# Substitutions in a nanobody against glycine cleavage system H protein

The target was glycine cleavage system H protein from *Nitratidesulfovibrio vulgaris*.

Target sequence: MSIPADLLYTDTHEWVRIEGDEAVIGITQFAQEQLGDLTFVDLPAVGDTLATGQEMGSVESVKAASELYSPLAGTVSAVNDALSGAPELVNQSPYTDGWMVRVKLSATPEGLLSAADYEAVVAREAH

Starting nanobody, numbered sequentially along the chain: QVQLVESGGGLVQPGRSLRLSCAASGYIVSSRRSAWYRQAPGKQRELVASIFRLGATKYADSVKGRFTISRDNGKNTVYLQMNSLKPEDTAVYYCNVPVGRYWGQGTQVTVSS

In silico complex, binder last:
Amino acid sequence: MSIPADLLYTDTHEWVRIEGDEAVIGITQFAQEQLGDLTFVDLPAVGDTLATGQEMGSVESVKAASELYSPLAGTVSAVNDALSGAPELVNQSPYTDGWMVRVKLSATPEGLLSAADYEAVVAREAH
Amino acid sequence: QVQLVESGGGLVQPGRSLRLSCAASGYIVSSRRSAWYRQAPGKQRELVASIFRLGATKYADSVKGRFTISRDNGKNTVYLQMNSLKPEDTAVYYCNVPVGRYWGQGTQVTVSS
Repeated sequence: MSIPADLLYTDTHEWVRIEGDEAVIGITQFAQEQLGDLTFVDLPAVGDTLATGQEMGSVESVKAASELYSPLAGTVSAVNDALSGAPELVNQSPYTDGWMVRVKLSATPEGLLSAADYEAVVAREAH
Repeated sequence: QVQLVESGGGLVQPGRSLRLSCAASGYIVSSRRSAWYRQAPGKQRELVASIFRLGATKYADSVKGRFTISRDNGKNTVYLQMNSLKPEDTAVYYCNVPVGRYWGQGTQVTVSS
């Protein structure tokens, strides 16, 4: 199970990469495995404001569906437009080409999990 | 222009039922996920129920088995059926389409003996 050590995580299976005053958000390898092959990814619009824990979109497959929750507070600066035509990028490369949302931070993110703490979340849910 | 109008709230005794409606205009409720949120006094807004584009539903643990989200595509309306209401269900209930960030004004539900 790939859980990159340099990312931060939520207990709802979003990953975060902090890049200065912006952050990049997607879903983890574990989340995409639980969902199966995605058929639909619904993301916020550029300019939308997000609060920590706010529902910001959703993902769907023929097998399952899930909300996406913002791990942080800020304004959406970019979305991965490729996912509308190629949602399978989330399955194939969840941490790279499968990124979802870029946010200009309005506050320092707090309460995010280290990779080690996220491994414990995955271990509890895998059983 | 998207508009969401909630209705169906009120004052009821514990154990009774209410059905909330969210009538949408300028938006097709079957095209994306819809959700109900609630906010009790002094608490953060919380997700209550979701219905996804393909019809899957999900619920907060506190309402599972008692609340049912549904939609009627012919009426372009999303519903929240709330059975076995408890005092802790007292809140303002909001209809939401997270993509597009549209919220209704909310409808008050008060469960009190």

All structures and binding effects were computed and would need to be confirmed by experiment.

## 1. R33S and A56E

R33S in CDR1 and A56E in CDR2 were made in the starting nanobody, which had no reliable placement on the target and thus no assignable contacts. The candidate ranked lower, so the starting sequence remained the baseline, the best design so far. It too could not be placed, leaving the decline unexplained.

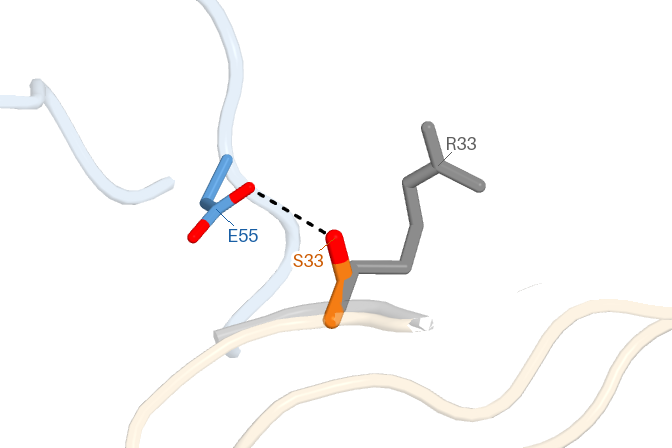
R33S near target Glu55, with the old binder overlaid on the new pose (old side chain gray, new orange, target residues blue). Throughout, dashed lines are the polar contacts of just the one model drawn; the discussion ignores those that don't recur across predictions.

## 2. R33Y and F52Y

R33Y and F52Y put tyrosines into CDR1 and CDR2, again at positions without assignable contacts. The calculation disfavored the pair. No dependable binding geometry emerged to suggest why.

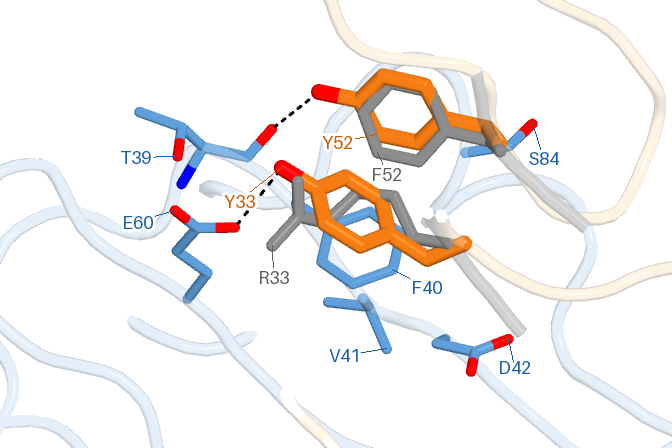
F52Y and R33Y near target Phe40, Asp42 and Glu60, with the old binder overlaid.

## 3. R53Y and P98R

R53Y in CDR2 and P98R in CDR3 replaced residues whose partners were likewise undefined. This candidate ranked higher and became the baseline. In the now defined complex, binder Tyr53 lay against target Phe40 and made a backbone hydrogen bond to target Glu60, while binder Arg98 grazed target Ala45. Aromatic packing or removal of the rigid proline may have helped.

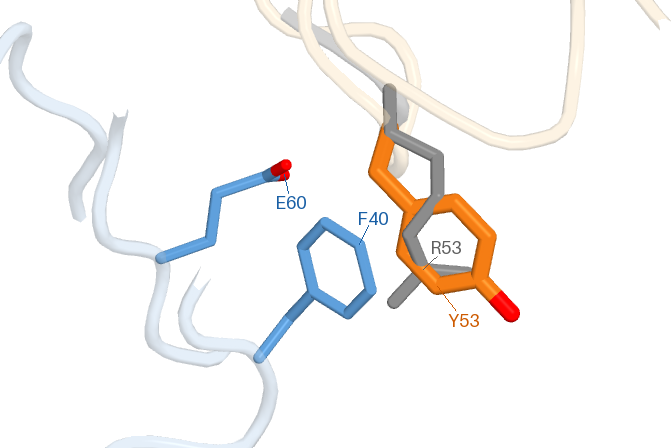
R53Y with target Phe40 and Glu60.

## 4. S31E, Y53R and V99Y

S31E, Y53R and V99Y altered all three CDRs. Binder Ser31 had grazed target Phe40, Tyr53 had engaged target Phe40 and Glu60, and Val99 had rested on target Leu43, Pro44, Met56 and Gly57. The modelled interaction became much stronger, and all three substitutions were carried forward.

Binder Glu31 and Arg53 kept their predecessors' contacts. The new Tyr99 hydrogen-bonded to target Asp42 and Ser58, bonded through its backbone to target Gln54, and lay along target Asp42 and Glu55 to Ser58. Target Glu55 gained packing from binder Tyr37 but lost a salt bridge to binder Arg33. The gain could not be assigned to any one substitution.

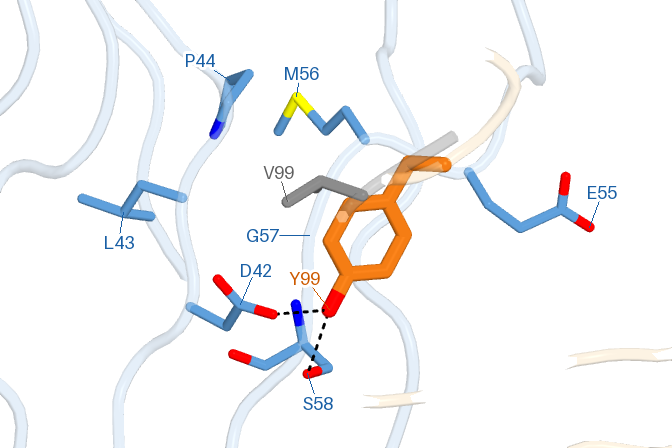
V99Y with target Asp42 to Pro44 and Glu55 to Ser58.

## 5. S50N and A56L

S50N replaced a serine hydrogen-bonded to target Glu67, and A56L enlarged an alanine that just reached target Ala65. The pair was predicted to be highly damaging. Binder Asn50 kept the hydrogen bond and Leu56 covered target Ala64 and Ala65. However, binder Arg33 lost its packing and salt bridge with target Glu67, and binder Tyr37 its hydrogen bond to target Glu55. The larger asparagine may have disturbed this polar network.

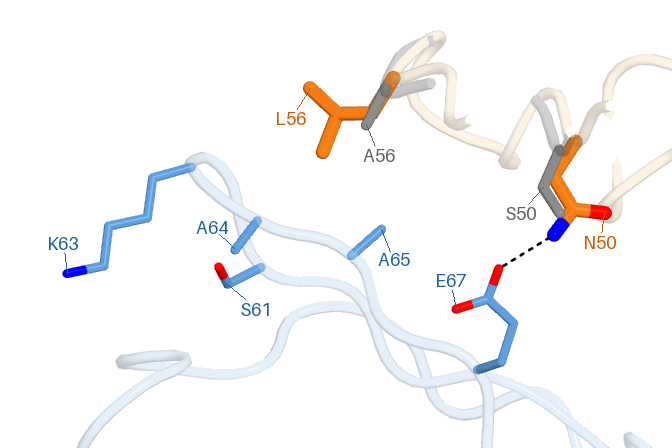
A56L and S50N with target Ala64, Ala65 and Glu67.

## 6. A56I and Y99V

A56I replaced the alanine beside target Ala65, while Y99V removed the tyrosine bonded to target Asp42 and Ser58. Predicted to bind more tightly, this candidate became the baseline. Binder Ile56 packed against target Ala64 and Ala65, and Val99 against target Glu55, Met56 and Gly57. Binder Arg98 gained a salt bridge to target Asp42, and binder Arg32 settled against target Phe40. The added packing and charge pairing apparently outweighed the tyrosine's hydrogen bonds.

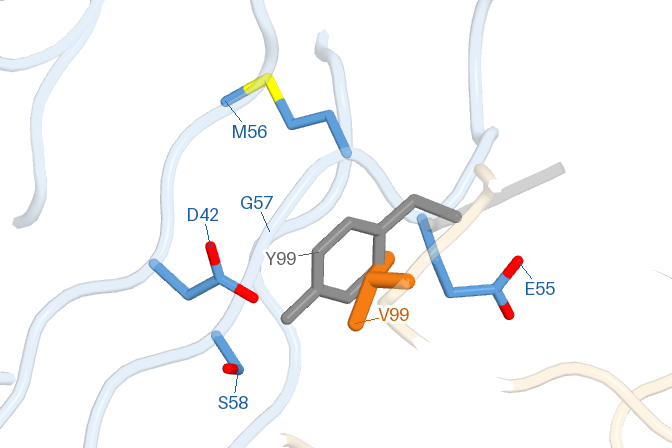
Y99V with target Asp42 and Glu55 to Ser58.

## 7. E31M and L54E

E31M changed a residue in marginal contact with target Phe40, and L54E one whose backbone bonded to target Glu60. The candidate ranked far lower and could no longer be placed reliably. Repulsion between the new Glu54 and target Glu60 was a plausible cause, although E31M may have contributed.

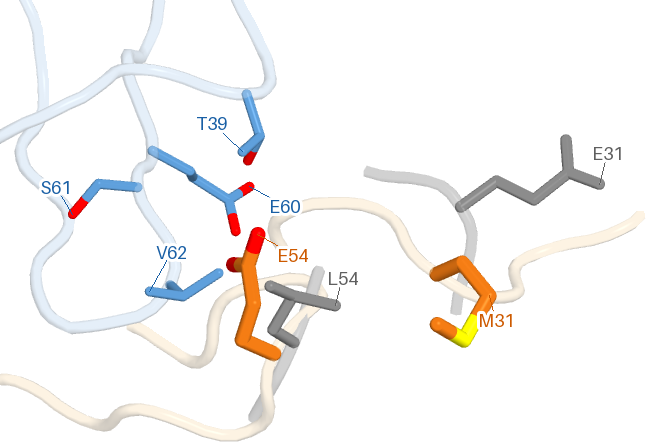
L54E and E31M overlaid on the earlier pose, with target Thr39 and Glu60 to Val62.

## 8. R32S and L54I

R32S removed an arginine that lay against target Phe40 and Asp42 and formed a salt bridge with the latter. L54I reshaped the residue whose backbone bonded to target Glu60. The calculation favored the pair, and both entered the baseline.

Binder Ser32 made no persistent contact, and Ile54 kept the backbone bond. Binder Arg53 gained a salt bridge to target Glu60, and binder Lys58 a hydrogen bond to the backbone of target Ala65. A better seated CDR2 may have more than offset the lost arginine contacts.

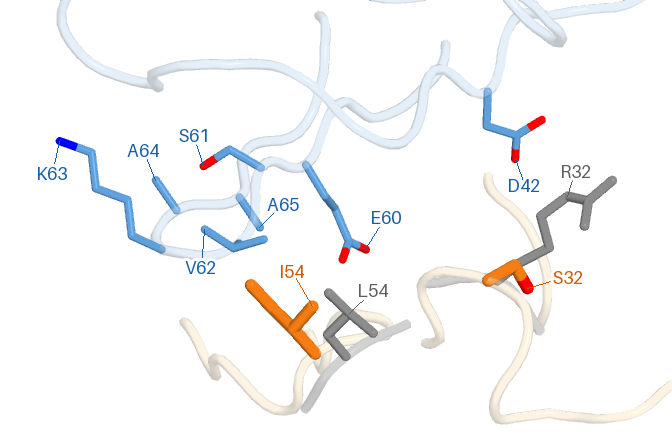
L54I and R32S with target Asp42 and Glu60 to Ala65.

## 9. S50R and F52W

S50R replaced the serine bonded to target Glu67, and F52W enlarged a ring lying across target Ser58, Glu60 and Ala65 to Glu67. Much weaker binding was predicted. Binder Arg50 formed a salt bridge with target Glu67, and Trp52 kept the ring's contacts except that with target Ser58. These changes hardly explained so large a decline, though the added bulk may have crowded the site.

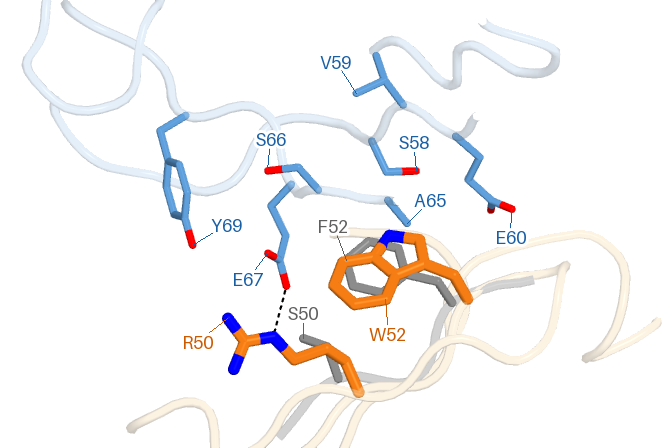
F52W and S50R with target Ser58, Glu60 and Ala65 to Glu67.

## 10. I54L and R98D

I54L restored leucine at the backbone contact with target Glu60, and R98D reversed the charge of the arginine paired with target Asp42. The combination was strongly disfavored by the calculation and gave no dependable complex. Leucine had been accommodated in earlier baselines, so repulsion between binder Asp98 and target Asp42 was the likelier cause.

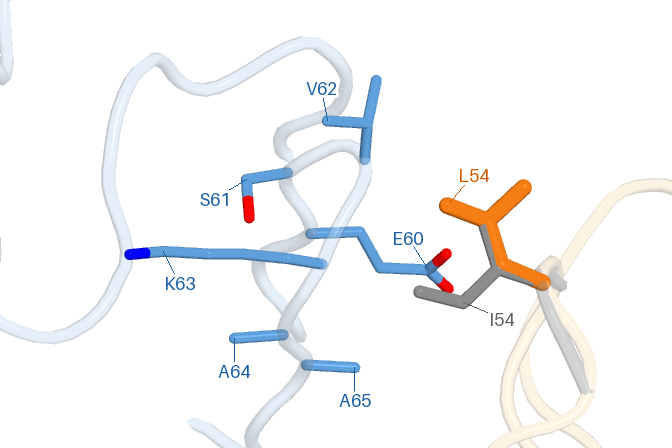
I54L overlaid on the earlier pose, with target Glu60 to Ala65.

## 11. S50Y and R98K

S50Y and R98K changed the binder's hydrogen-bond partner for target Glu67 and its salt-bridge partner for target Asp42. The candidate ranked far below the baseline, and its placement was uncertain. Tyrosine may have been too large for position 50, or lysine may have lacked arginine's reach and bonding geometry.

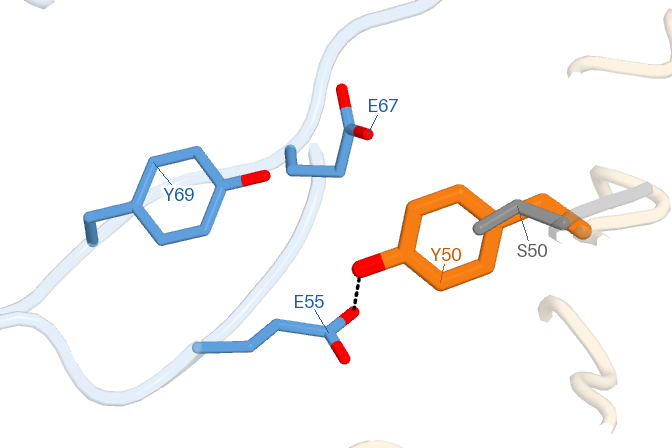
S50Y with target Glu55, Glu67 and Tyr69.

## 12. I54G and I56G

I54G and I56G removed the side chains of binder Ile54, backbone-bonded to target Glu60, and Ile56, which rested on target Ala64. The modelled interaction weakened. Binder Gly54 kept the backbone bond, but Gly56 had no lasting contact. Binder Arg53 lost its salt bridge to target Glu60, and Lys58 traded its bond to target Ala65 for a salt bridge to target Glu67. The glycines probably cost packing and loosened the loop.

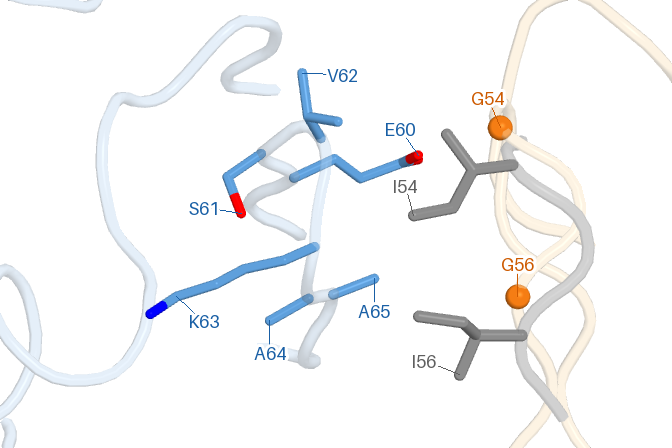
I54G and I56G with target Glu60 to Ala65.

## 13. F52R and R98H

F52R replaced the ring spanning target Ser58, Glu60 and Ala65 to Glu67, and R98H replaced the arginine paired with target Asp42. Together they were predicted to be severely damaging, and no reliable geometry was found. Arginine probably could not reproduce the ring's flat packing, and the shorter, mostly neutral histidine would be a poor partner for aspartate.

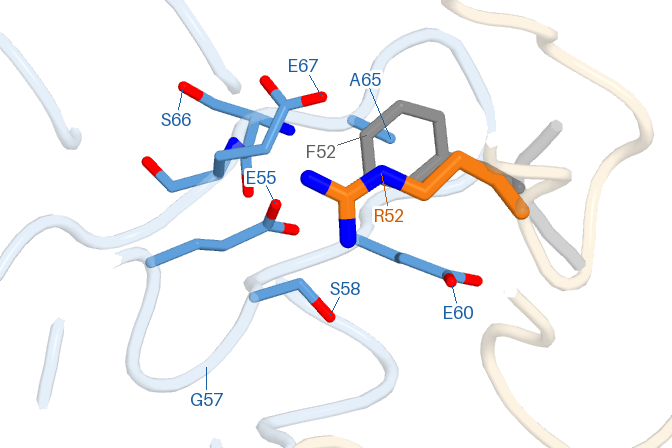
F52R with target Ser58, Glu60 and Ala65 to Glu67.

## 14. F52S and I56T

F52S and I56T put smaller, polar residues in place of that same ring and the isoleucine against target Ala64. The candidate was predicted to bind far more weakly. Its position on the target was unresolved, plausibly because CDR2 had lost much of its nonpolar surface.

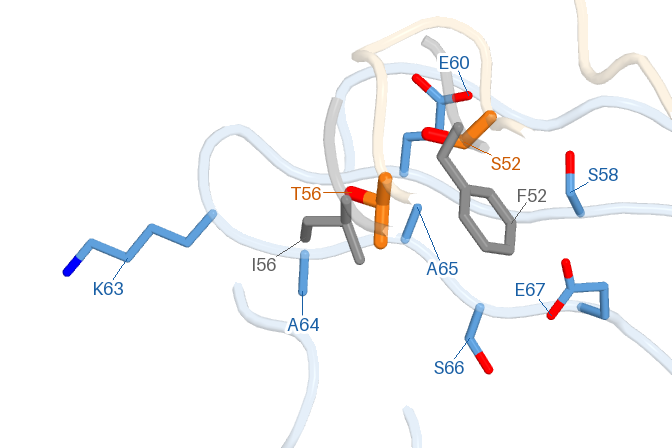
F52S and I56T with target Ser58, Glu60 and Lys63 to Glu67.

## 15. S50P and R101Y

S50P removed the hydroxyl bonded to target Glu67, and R101Y replaced a CDR3 arginine paired with target Asp48. The calculation strongly disfavored this candidate. Binder Pro50 scarcely reached target Glu67. The new Tyr101 lay on target Pro44 and Ala45 and hydrogen-bonded to the backbone of target Leu43 and Ala45, while binder Ile54 gained packing against target Glu60. These additions apparently could not offset the lost polar contacts or possible strand distortion by proline.

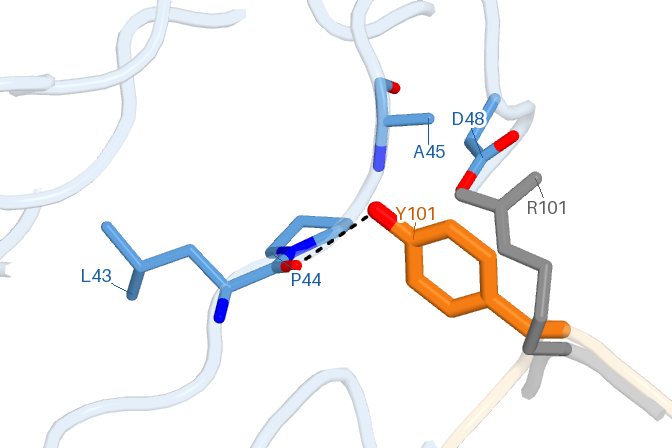
R101Y with target Leu43, Pro44, Ala45 and Asp48.

## 16. E31Y and F52E

E31Y changed the residue grazing target Phe40, and F52E replaced the ring lying against target Glu60, Glu67 and their neighbors. The pair ranked much lower, with no trustworthy placement. A carboxylate at position 52 would be expected both to forfeit packing and to repel those glutamates, though its effect was not isolated.

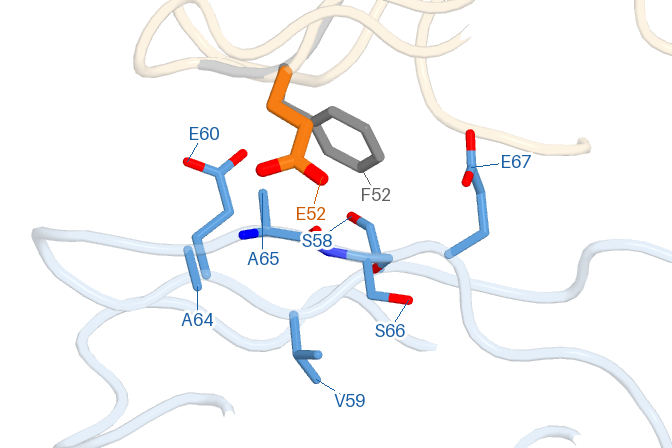
F52E overlaid on the earlier pose, with target Ser58, Glu60 and Glu67.

## 17. E31L and I54G

E31L altered the light contact with target Phe40, and I54G trimmed the residue backbone-bonded to target Glu60. Predicted binding became far weaker, and no contacts could be assigned. Binder Gly54 had allowed a defined complex in candidate 12, which hinted that losing Glu31 mattered, although its sparse contacts did not show why.

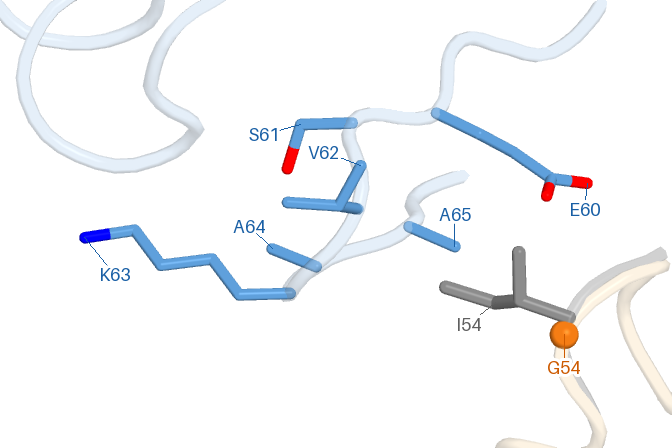
I54G overlaid on the earlier pose, with target Glu60 to Ala65.

## 18. I54R and R101K

I54R added a charge at the backbone contact with target Glu60, and R101K shortened the side chain paired with target Asp48. The candidate ranked lower. Binder Arg54 kept the backbone bond and leaned on target Val62, but Lys101 made no stable contact, and binder Arg53 lost its salt bridge to target Glu60. The lost charge pairs probably outweighed the new packing.

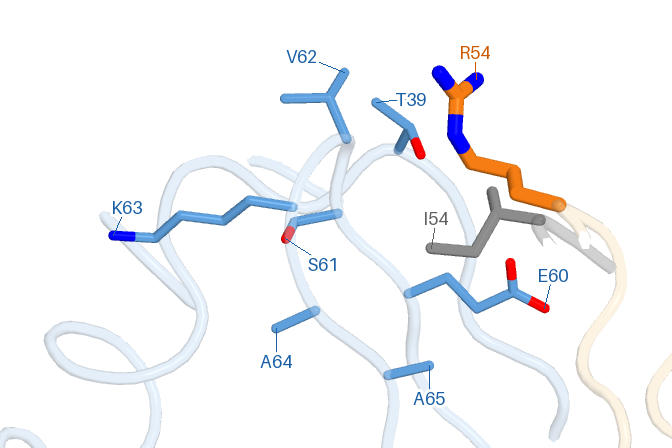
I54R with target Thr39 and Glu60 to Ala65.

## The final design and what the predictions favor

Candidate 8 was the best overall and ranked far above the starting nanobody, from which it differed by S31E, R32S, L54I, A56I and P98R. Its interface was predicted with confidence.

Final sequence: QVQLVESGGGLVQPGRSLRLSCAASGYIVSESRSAWYRQAPGKQRELVASIFRIGITKYADSVKGRFTISRDNGKNTVYLQMNSLKPEDTAVYYCNVRVGRYWGQGTQVTVSS

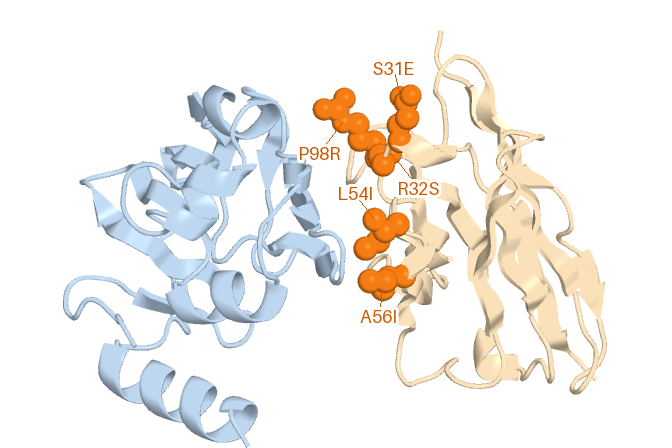
The final complex, with the target pale blue, the binder pale orange and side chains that differ from the start as orange spheres.

Against this acidic surface, the predictions favored well placed arginines: binder Arg33, Arg53, Arg98 and Arg101 paired with target Glu67, Glu60, Asp42 and Asp48, respectively. In CDR2 they favored a small hydrogen-bonding serine at position 50, a broadly packed phenylalanine at 52 and branched nonpolar isoleucines at 54 and 56. Backbone bonds from positions 53 and 54 to target Glu60, and a bond from binder Lys58 to target Ala65, supported this loop. A compact valine at 99 sufficed against target Glu55 to Gly57, with framework Tyr37 and Leu47 also meeting target Glu55.

Because substitutions were always combined, preferences at single positions remained inferences. The predictions disfavored every candidate that replaced binder Ser50, Phe52, Arg98, Arg101 or, less explicably, Glu31, even with lysine standing in for arginine. They also argued against glycines at 54 and 56, and against acidic side chains at 52, 54 or 98, next to the target's own carboxylates.